Researcher: The target is a bacterial DUF86 domain-containing protein: MVFKRESIEDRLMKLDQALKVLEEYKSISWDKYQADIKIQWIIERGFIIIAEMVFDIGAHILSSIYREYCDEYEEIIKGVAGKQIISQNLAKGLEGFGGFRNVLIHEYVKLDAKKVYDALTAKLDILERFKKEIAEWVAKQG
The starting nanobody is: QVQLVESGGGLVQPGRSLRLSCAASGYIVSHYIMAWYRQAPGKQRELVASILTDGSTIYADSVKGRFTISRDNGKNTVYLQMNSLKPEDTAVYYCNVMGSSYWGQGTQVTVSS

Structure prediction before any mutation:
Amino acid sequence: MVFKRESIEDRLMKLDQALKVLEEYKSISWDKYQADIKIQWIIERGFIIIAEMVFDIGAHILSSIYREYCDEYEEIIKGVAGKQIISQNLAKGLEGFGGFRNVLIHEYVKLDAKKVYDALTAKLDILERFKKEIAEWVAKQG
Amino acid sequence: QVQLVESGGGLVQPGRSLRLSCAASGYIVSHYIMAWYRQAPGKQRELVASILTDGSTIYADSVKGRFTISRDNGKNTVYLQMNSLKPEDTAVYYCNVMGSSYWGQGTQVTVSS
Repeated sequence: MVFKRESIEDRLMKLDQALKVLEEYKSISWDKYQADIKIQWIIERGFIIIAEMVFDIGAHILSSIYREYCDEYEEIIKGVAGKQIISQNLAKGLEGFGGFRNVLIHEYVKLDAKKVYDALTAKLDILERFKKEIAEWVAKQG
Repeated sequence: QVQLVESGGGLVQPGRSLRLSCAASGYIVSHYIMAWYRQAPGKQRELVASILTDGSTIYADSVKGRFTISRDNGKNTVYLQMNSLKPEDTAVYYCNVMGSSYWGQGTQVTVSS
């Protein structure tokens, strides 16, 4: 199977756009976040898109270049870190992100708005770093 | 309707500079990752430089320190400043939104002693 840079590029574009939207809200106060369901939906949807792109990018690289087929989010992140596609510190910072996405999609009634808000204000930098490390890796694939 | 038009190519001697332009319509260039690619005869198209929505720039190793990607949001235009040109830089240069399968005609850059 031949690696296609274009498959990563379109996912990287989606990741970058979603992060840009969430960055606009990074400094929002808890009071304003709590009071506005439309902002909550934007942020929740943005995180779903981000999580899908992070794991799709990782899974695609592992399968198309290394013939490794991971079914679990944690395995994907560990796999790309083990191939030095992303740094080990970045992989550590992404621990639990798959579980976070699963709550947003499959357990939405149990969603704690404060946890989403905390992720918006505390975790966006690690996701930005994933974007940049992948973009740098893509540029080296020439 | 989306359109990206490359210009600024030409024939130059090694060591000289060129500035490529990419005029966009239908895209707001600051909302996308914009990138320059190049394709030499008989080779696959390769990524040369990209500028992310936050303004960060990323370069292929072969052009680092020589090429600079930039954008002018007011003119909705992306640029590639190419300094210290080498014969190995000879290619058709394309501008695109990263991930797009649509390609314009590009602009030819030829570096010949």

Modeller: Every structure here, and every gain, loss or tie, is a computational estimate rather than a measurement.

Researcher: Numbering each chain sequentially, does Ser30→Glu in CDR1 give the nanobody better predicted affinity?

Modeller: Yes, better predicted affinity, so this candidate becomes the incumbent, the design to beat. Neither serine nor glutamate touches the target consistently, so the contacts don't explain the gain.

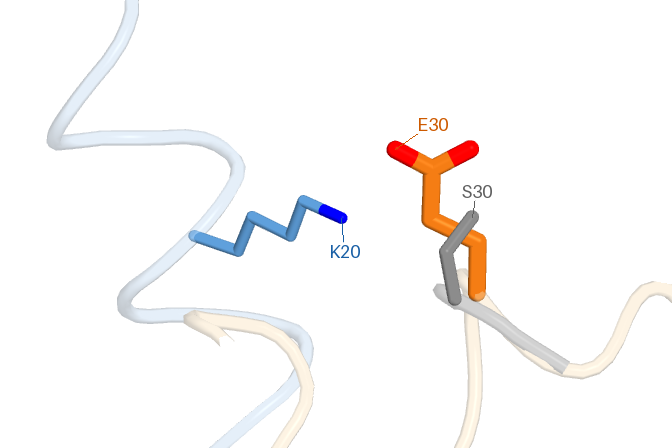
Ser30→Glu, with the old side chain in gray, the new one in orange and target Lys20 in blue. Dashes in these pictures mark polar contacts in a single prediction; a bond that most other predictions lack is treated as absent in the text.

Researcher: How does Thr53→His in CDR2 fare against the incumbent?

Modeller: It is predicted to fare worse, so Thr53 stays. Threonine rests against target Asp16 and hydrogen-bonds to it through both backbone and side chain. Histidine keeps those interactions, reaches target Leu19 and Lys20, and hydrogen-bonds to target Lys131, while binder Ser56 gains a bond to target Lys132. The added contacts don't account for the loss, though the ring may fit less comfortably than a small side chain.

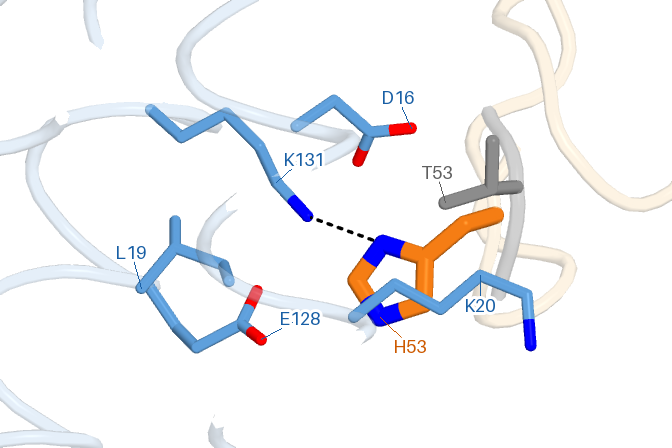
Thr53→His beside target Asp16, Leu19, Lys20 and Lys131.

Researcher: Is the candidate with Thr53→Val and, in CDR3, Val97→Ile a poorer binder?

Modeller: Yes, a far poorer one by prediction, with no reliable placement on the target. Valine resembles threonine in shape but lacks the hydroxyl that bonds to target Asp16. Isoleucine enlarges a residue that only grazed target Met13. Either mutation could be responsible, and neither is kept.

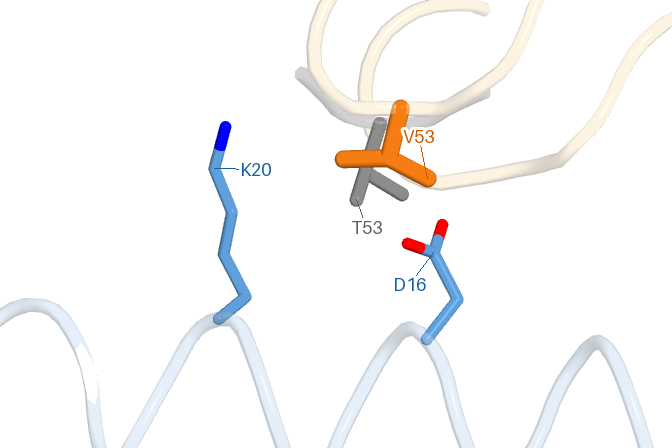
Thr53→Val beside target Asp16 and Lys20.

Researcher: Does Gly99→Arg in CDR3 improve on the incumbent's affinity?

Modeller: No, predicted affinity is much poorer, so Gly99 remains. It just brushes target Glu9 and Asp10. Those acids might seem good partners for arginine, but no trustworthy complex emerges. The loop may need glycine's small size or backbone freedom.

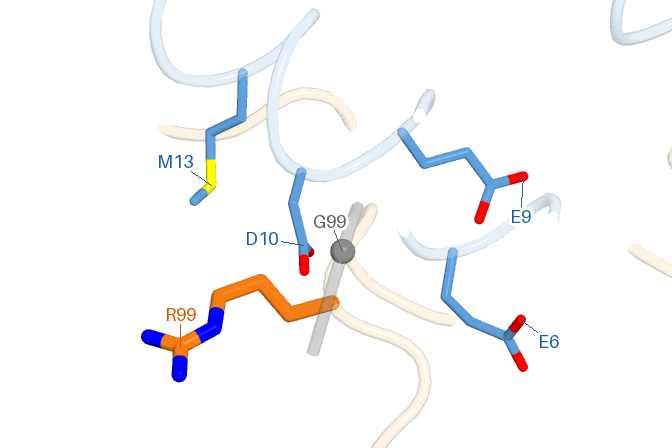
Gly99→Arg near target Glu6, Glu9, Asp10 and Met13.

Researcher: How does the neighbouring mutation Met98→Pro compare?

Modeller: It fares far worse in the prediction and is dropped. Methionine lies against target Glu9 and Leu12, whereas the proline candidate cannot be docked with confidence. Proline removes that long side chain and restricts the backbone, either of which could unsettle CDR3.

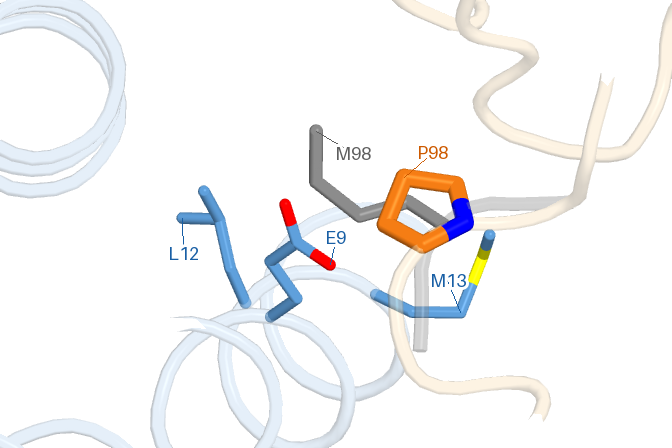
Met98→Pro, laid onto the earlier design's pose, with target Glu9, Leu12 and Met13.

Researcher: Is the His31→Trp candidate, changed in CDR1, a poorer binder than the incumbent?

Modeller: No, it is predicted to be a better binder, and it takes over. Histidine offered only a backbone hydrogen bond to target Gln17. Tryptophan keeps that and settles against target Lys20 and Val21, probably because its broad ring suits valine and the hydrocarbon stem of lysine. Binder Glu30 also now forms a salt bridge with that lysine.

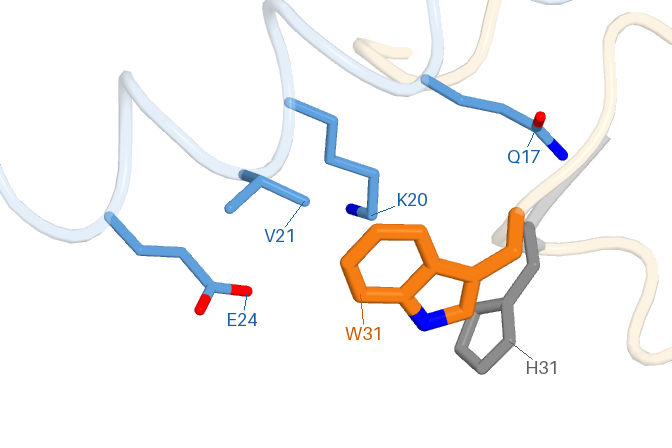
His31→Trp with target Gln17, Lys20, Val21 and Glu24.

Researcher: Do Tyr32→Leu in CDR1 and Leu52→Trp in CDR2 together give better affinity?

Modeller: No, computed affinity is much poorer, and both are discarded. Binder position 32 touches target Met13 either way. At position 52, leucine touched target Lys131, and tryptophan adds target Leu12, Asp16 and Ala135. Binder Gly99 also gains a backbone hydrogen bond to target Glu9.

However, the salt bridges from binder Glu30 to target Lys20 and from binder Asp54 to target Lys132 disappear, as does the contact of binder Leu47 with target Arg5. The large ring may shift the nanobody, but the two mutations' effects cannot be separated.

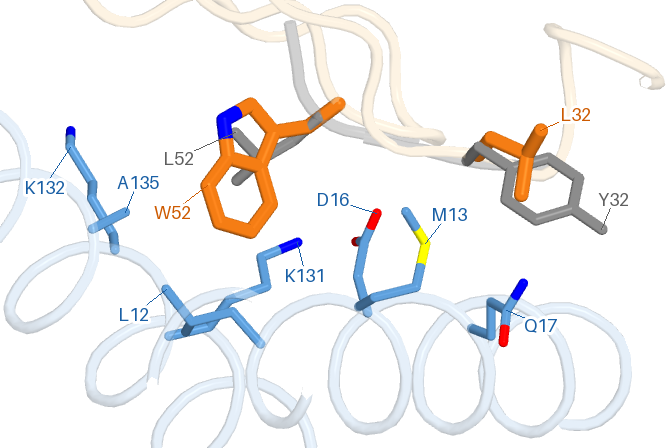
Leu52→Trp and Tyr32→Leu with target Leu12, Met13, Asp16, Lys131 and Ala135.

Researcher: How does Ile33→Leu in CDR1 fare?

Modeller: It is predicted to fare better and becomes the incumbent. Both isomers sit against target Leu12, Met13 and Asp16. The new contacts appear elsewhere, as binder Leu52 meets target Asp16 and binder Val97 rests on target Met13. Moving the side chain's branch point may let these neighbours seat more closely while preserving the hydrophobic contact.

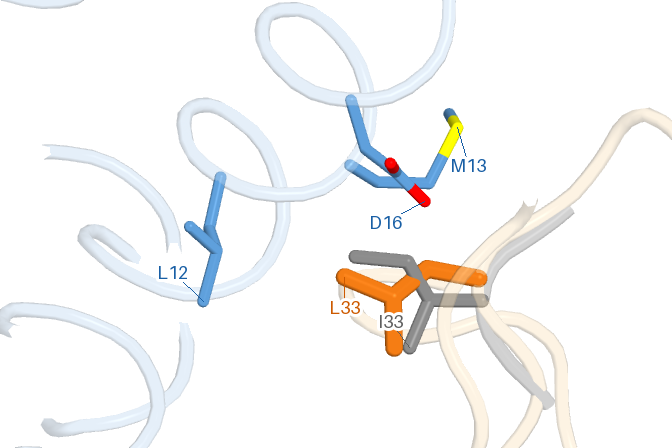
Ile33→Leu with target Leu12, Met13 and Asp16.

Researcher: Does Ile58→Trp in CDR2 make a poorer binder?

Modeller: Yes, a much poorer one as modelled, so it is set aside. Isoleucine lies against target Ala135 and Glu136, while the tryptophan candidate has no dependable bound arrangement. A wide, rigid ring may be too much to fit against this helix.

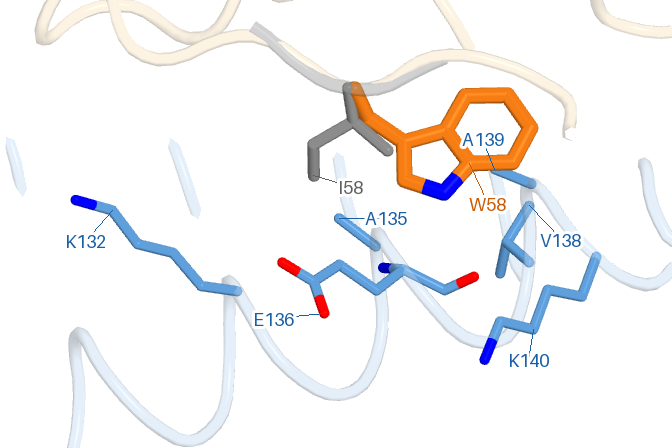
Ile58→Trp, laid onto the earlier design's pose, with target Lys132, Ala135, Glu136 and Ala139.

Researcher: Does Ile28→Thr in CDR1, combined with Ile58→Met, give better affinity than the incumbent has?

Modeller: Yes, better predicted affinity, and both are carried forward. Binder position 28 makes no lasting contact before or after. Met58 retains target Ala135 and Glu136 and adds Lys132. Binder Leu52 also reaches target Ala135, and binder Ser56 gains a hydrogen bond to target Lys132. A slim, flexible methionine plausibly follows the helix well, although the credit belongs to the pair.

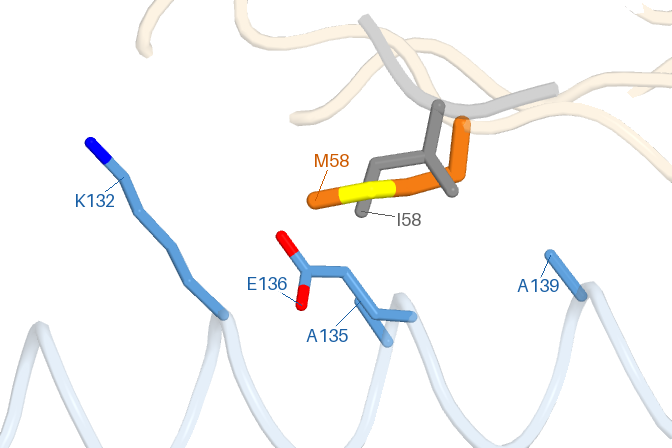
Ile58→Met with target Lys132, Ala135, Glu136 and Ala139.

Researcher: How does Val97→Tyr in CDR3 compare with the incumbent?

Modeller: It is expected to fare far worse, so Val97 stays. Valine rests on target Met13. Tyrosine gives that up to lie against target Asp16 and hydrogen-bond to it and to target Lys20. The new polar bonds apparently cannot make up for the added bulk and the loss of a compact hydrophobic contact.

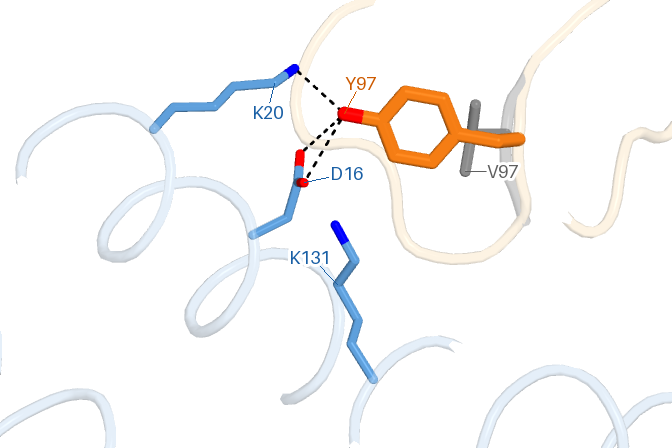
Val97→Tyr, with the old binder laid onto the new pose, near target Asp16, Lys20 and Lys131.

Researcher: Does Thr53→His, made on the present incumbent, give a poorer binder?

Modeller: Yes, a far poorer predicted binder, and it is rejected. Threonine here touches target Asp16 and Lys20. Histidine also reaches target Leu19, Glu23 and Glu128 and hydrogen-bonds to target Glu128 and Lys131, while binder Leu47 picks up target Ala139. But only the backbone hydrogen bond to target Asp16 survives, and binder Asp54 loses its salt bridge with target Lys131. The ring seems to win its contacts by displacing more useful ones.

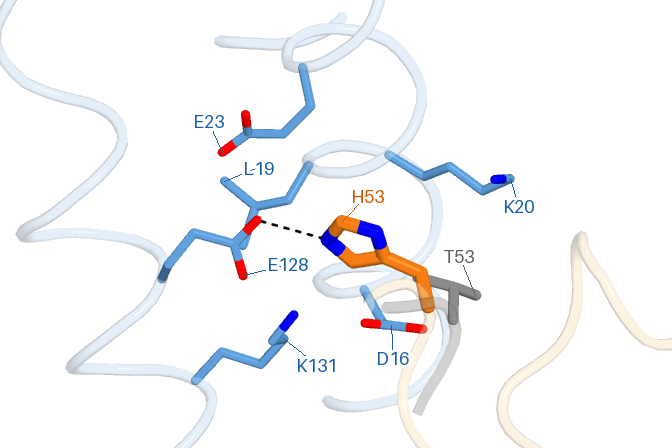
Thr53→His among target Asp16, Leu19, Lys20, Glu23, Glu128 and Lys131.

Researcher: Does Trp31→Asp in CDR1 give better affinity?

Modeller: No, modelled affinity is much poorer, so Trp31 is retained. Its ring covers target Lys20, Val21 and Glu24, and its backbone bonds to target Gln17. With aspartate, the nanobody's position becomes uncertain. A short acid could in principle pair with the lysine, but it probably leaves that surface uncovered and may be repelled by the glutamate.

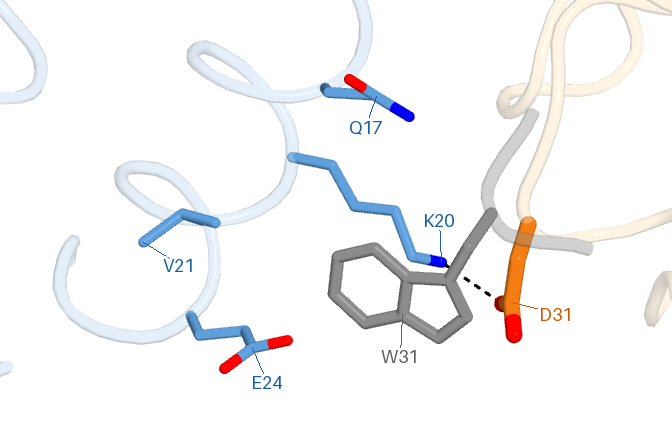
Trp31→Asp with target Gln17, Lys20, Val21 and Glu24.

Researcher: How does Thr53→Tyr fare?

Modeller: Far worse, according to the prediction, and the incumbent stands. No credible complex is found, so there are no new contacts to inspect. Tyrosine has a hydroxyl, but at the end of a long ring, where it is unlikely to reproduce threonine's close fit to target Asp16 and Lys20.

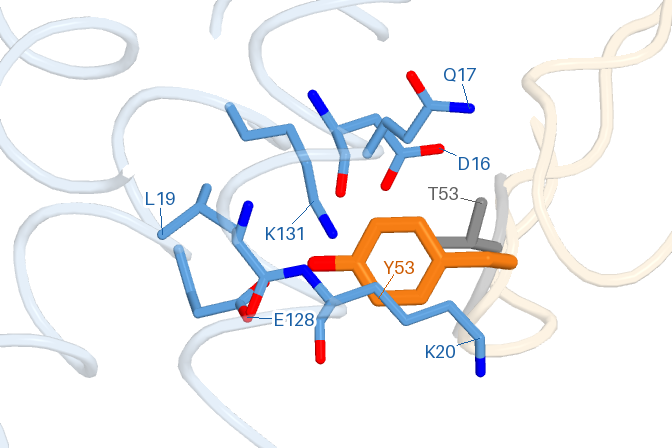
Thr53→Tyr, laid onto the earlier design's pose, with target Asp16, Leu19, Lys20 and Lys131.

Researcher: Is the candidate pairing Thr53→Tyr with Asp54→Asn a poorer binder than the incumbent?

Modeller: Yes, it is predicted to be far poorer, and neither mutation is adopted. Asparagine would remove the like-charge encounter between binder Asp54 and target Glu128, but also the salt bridges to target Lys131 and Lys132. The binding geometry is again unresolved. Since tyrosine alone already does badly, this says little about asparagine itself.

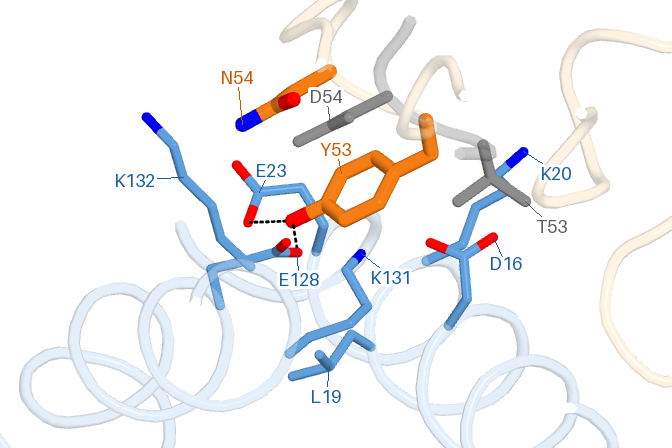
Thr53→Tyr and Asp54→Asn with target Asp16, Lys20, Glu128, Lys131 and Lys132.

Researcher: Which design comes out best overall?

Modeller: The one carrying Ile28→Thr, Ser30→Glu, His31→Trp, Ile33→Leu and Ile58→Met. It is predicted to bind far better than the starting nanobody, with a confidently modelled interface. Its sequence is: QVQLVESGGGLVQPGRSLRLSCAASGYTVEWYLMAWYRQAPGKQRELVASILTDGSTMYADSVKGRFTISRDNGKNTVYLQMNSLKPEDTAVYYCNVMGSSYWGQGTQVTVSS

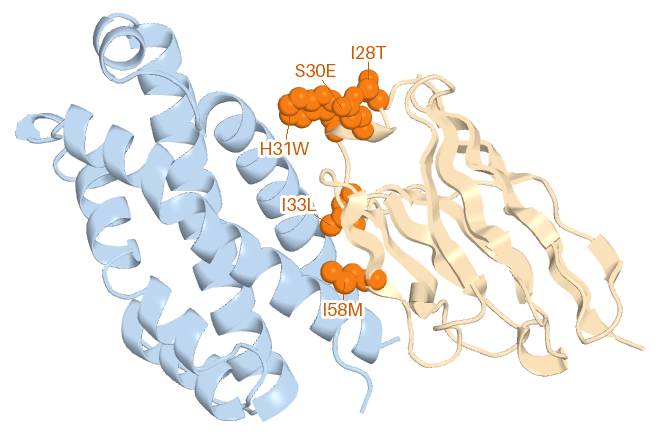
The whole final complex, with the target in pale blue, the binder in pale orange and the side chains that differ from the start as orange spheres.

Researcher: What does this target want from a binder?

Modeller: The predictions favor a close fit along two helical stretches. On the first, they favor a broad aromatic at binder position 31 over target Lys20, Val21 and Glu24, with binder Glu30 pairing with the lysine. Binder Tyr32, Leu33 and Val97 gather around target Met13, and the small, hydroxyl-bearing Thr53 holds target Asp16. Binder Tyr37 and Met98 meet target Glu9.

On the second, the favored design puts binder Leu52 and a flexible Met58 against target Ala135. Binder Asp54 pairs with target Lys131 and Lys132, and binder Ser56 bonds to the latter. Binder Leu47 spans both stretches, touching target Arg5 and Val138. Several of these residues are never varied alone, so their importance is inferred from contacts.

The predictions argue against large rings at binder positions 53, 58, 97 and possibly 52, and against aspartate at 31, proline at 98 and arginine at 99. They favor additions that preserve the existing hydrogen bonds, salt bridges and hydrophobic fit, since touching more of the target is not enough by itself.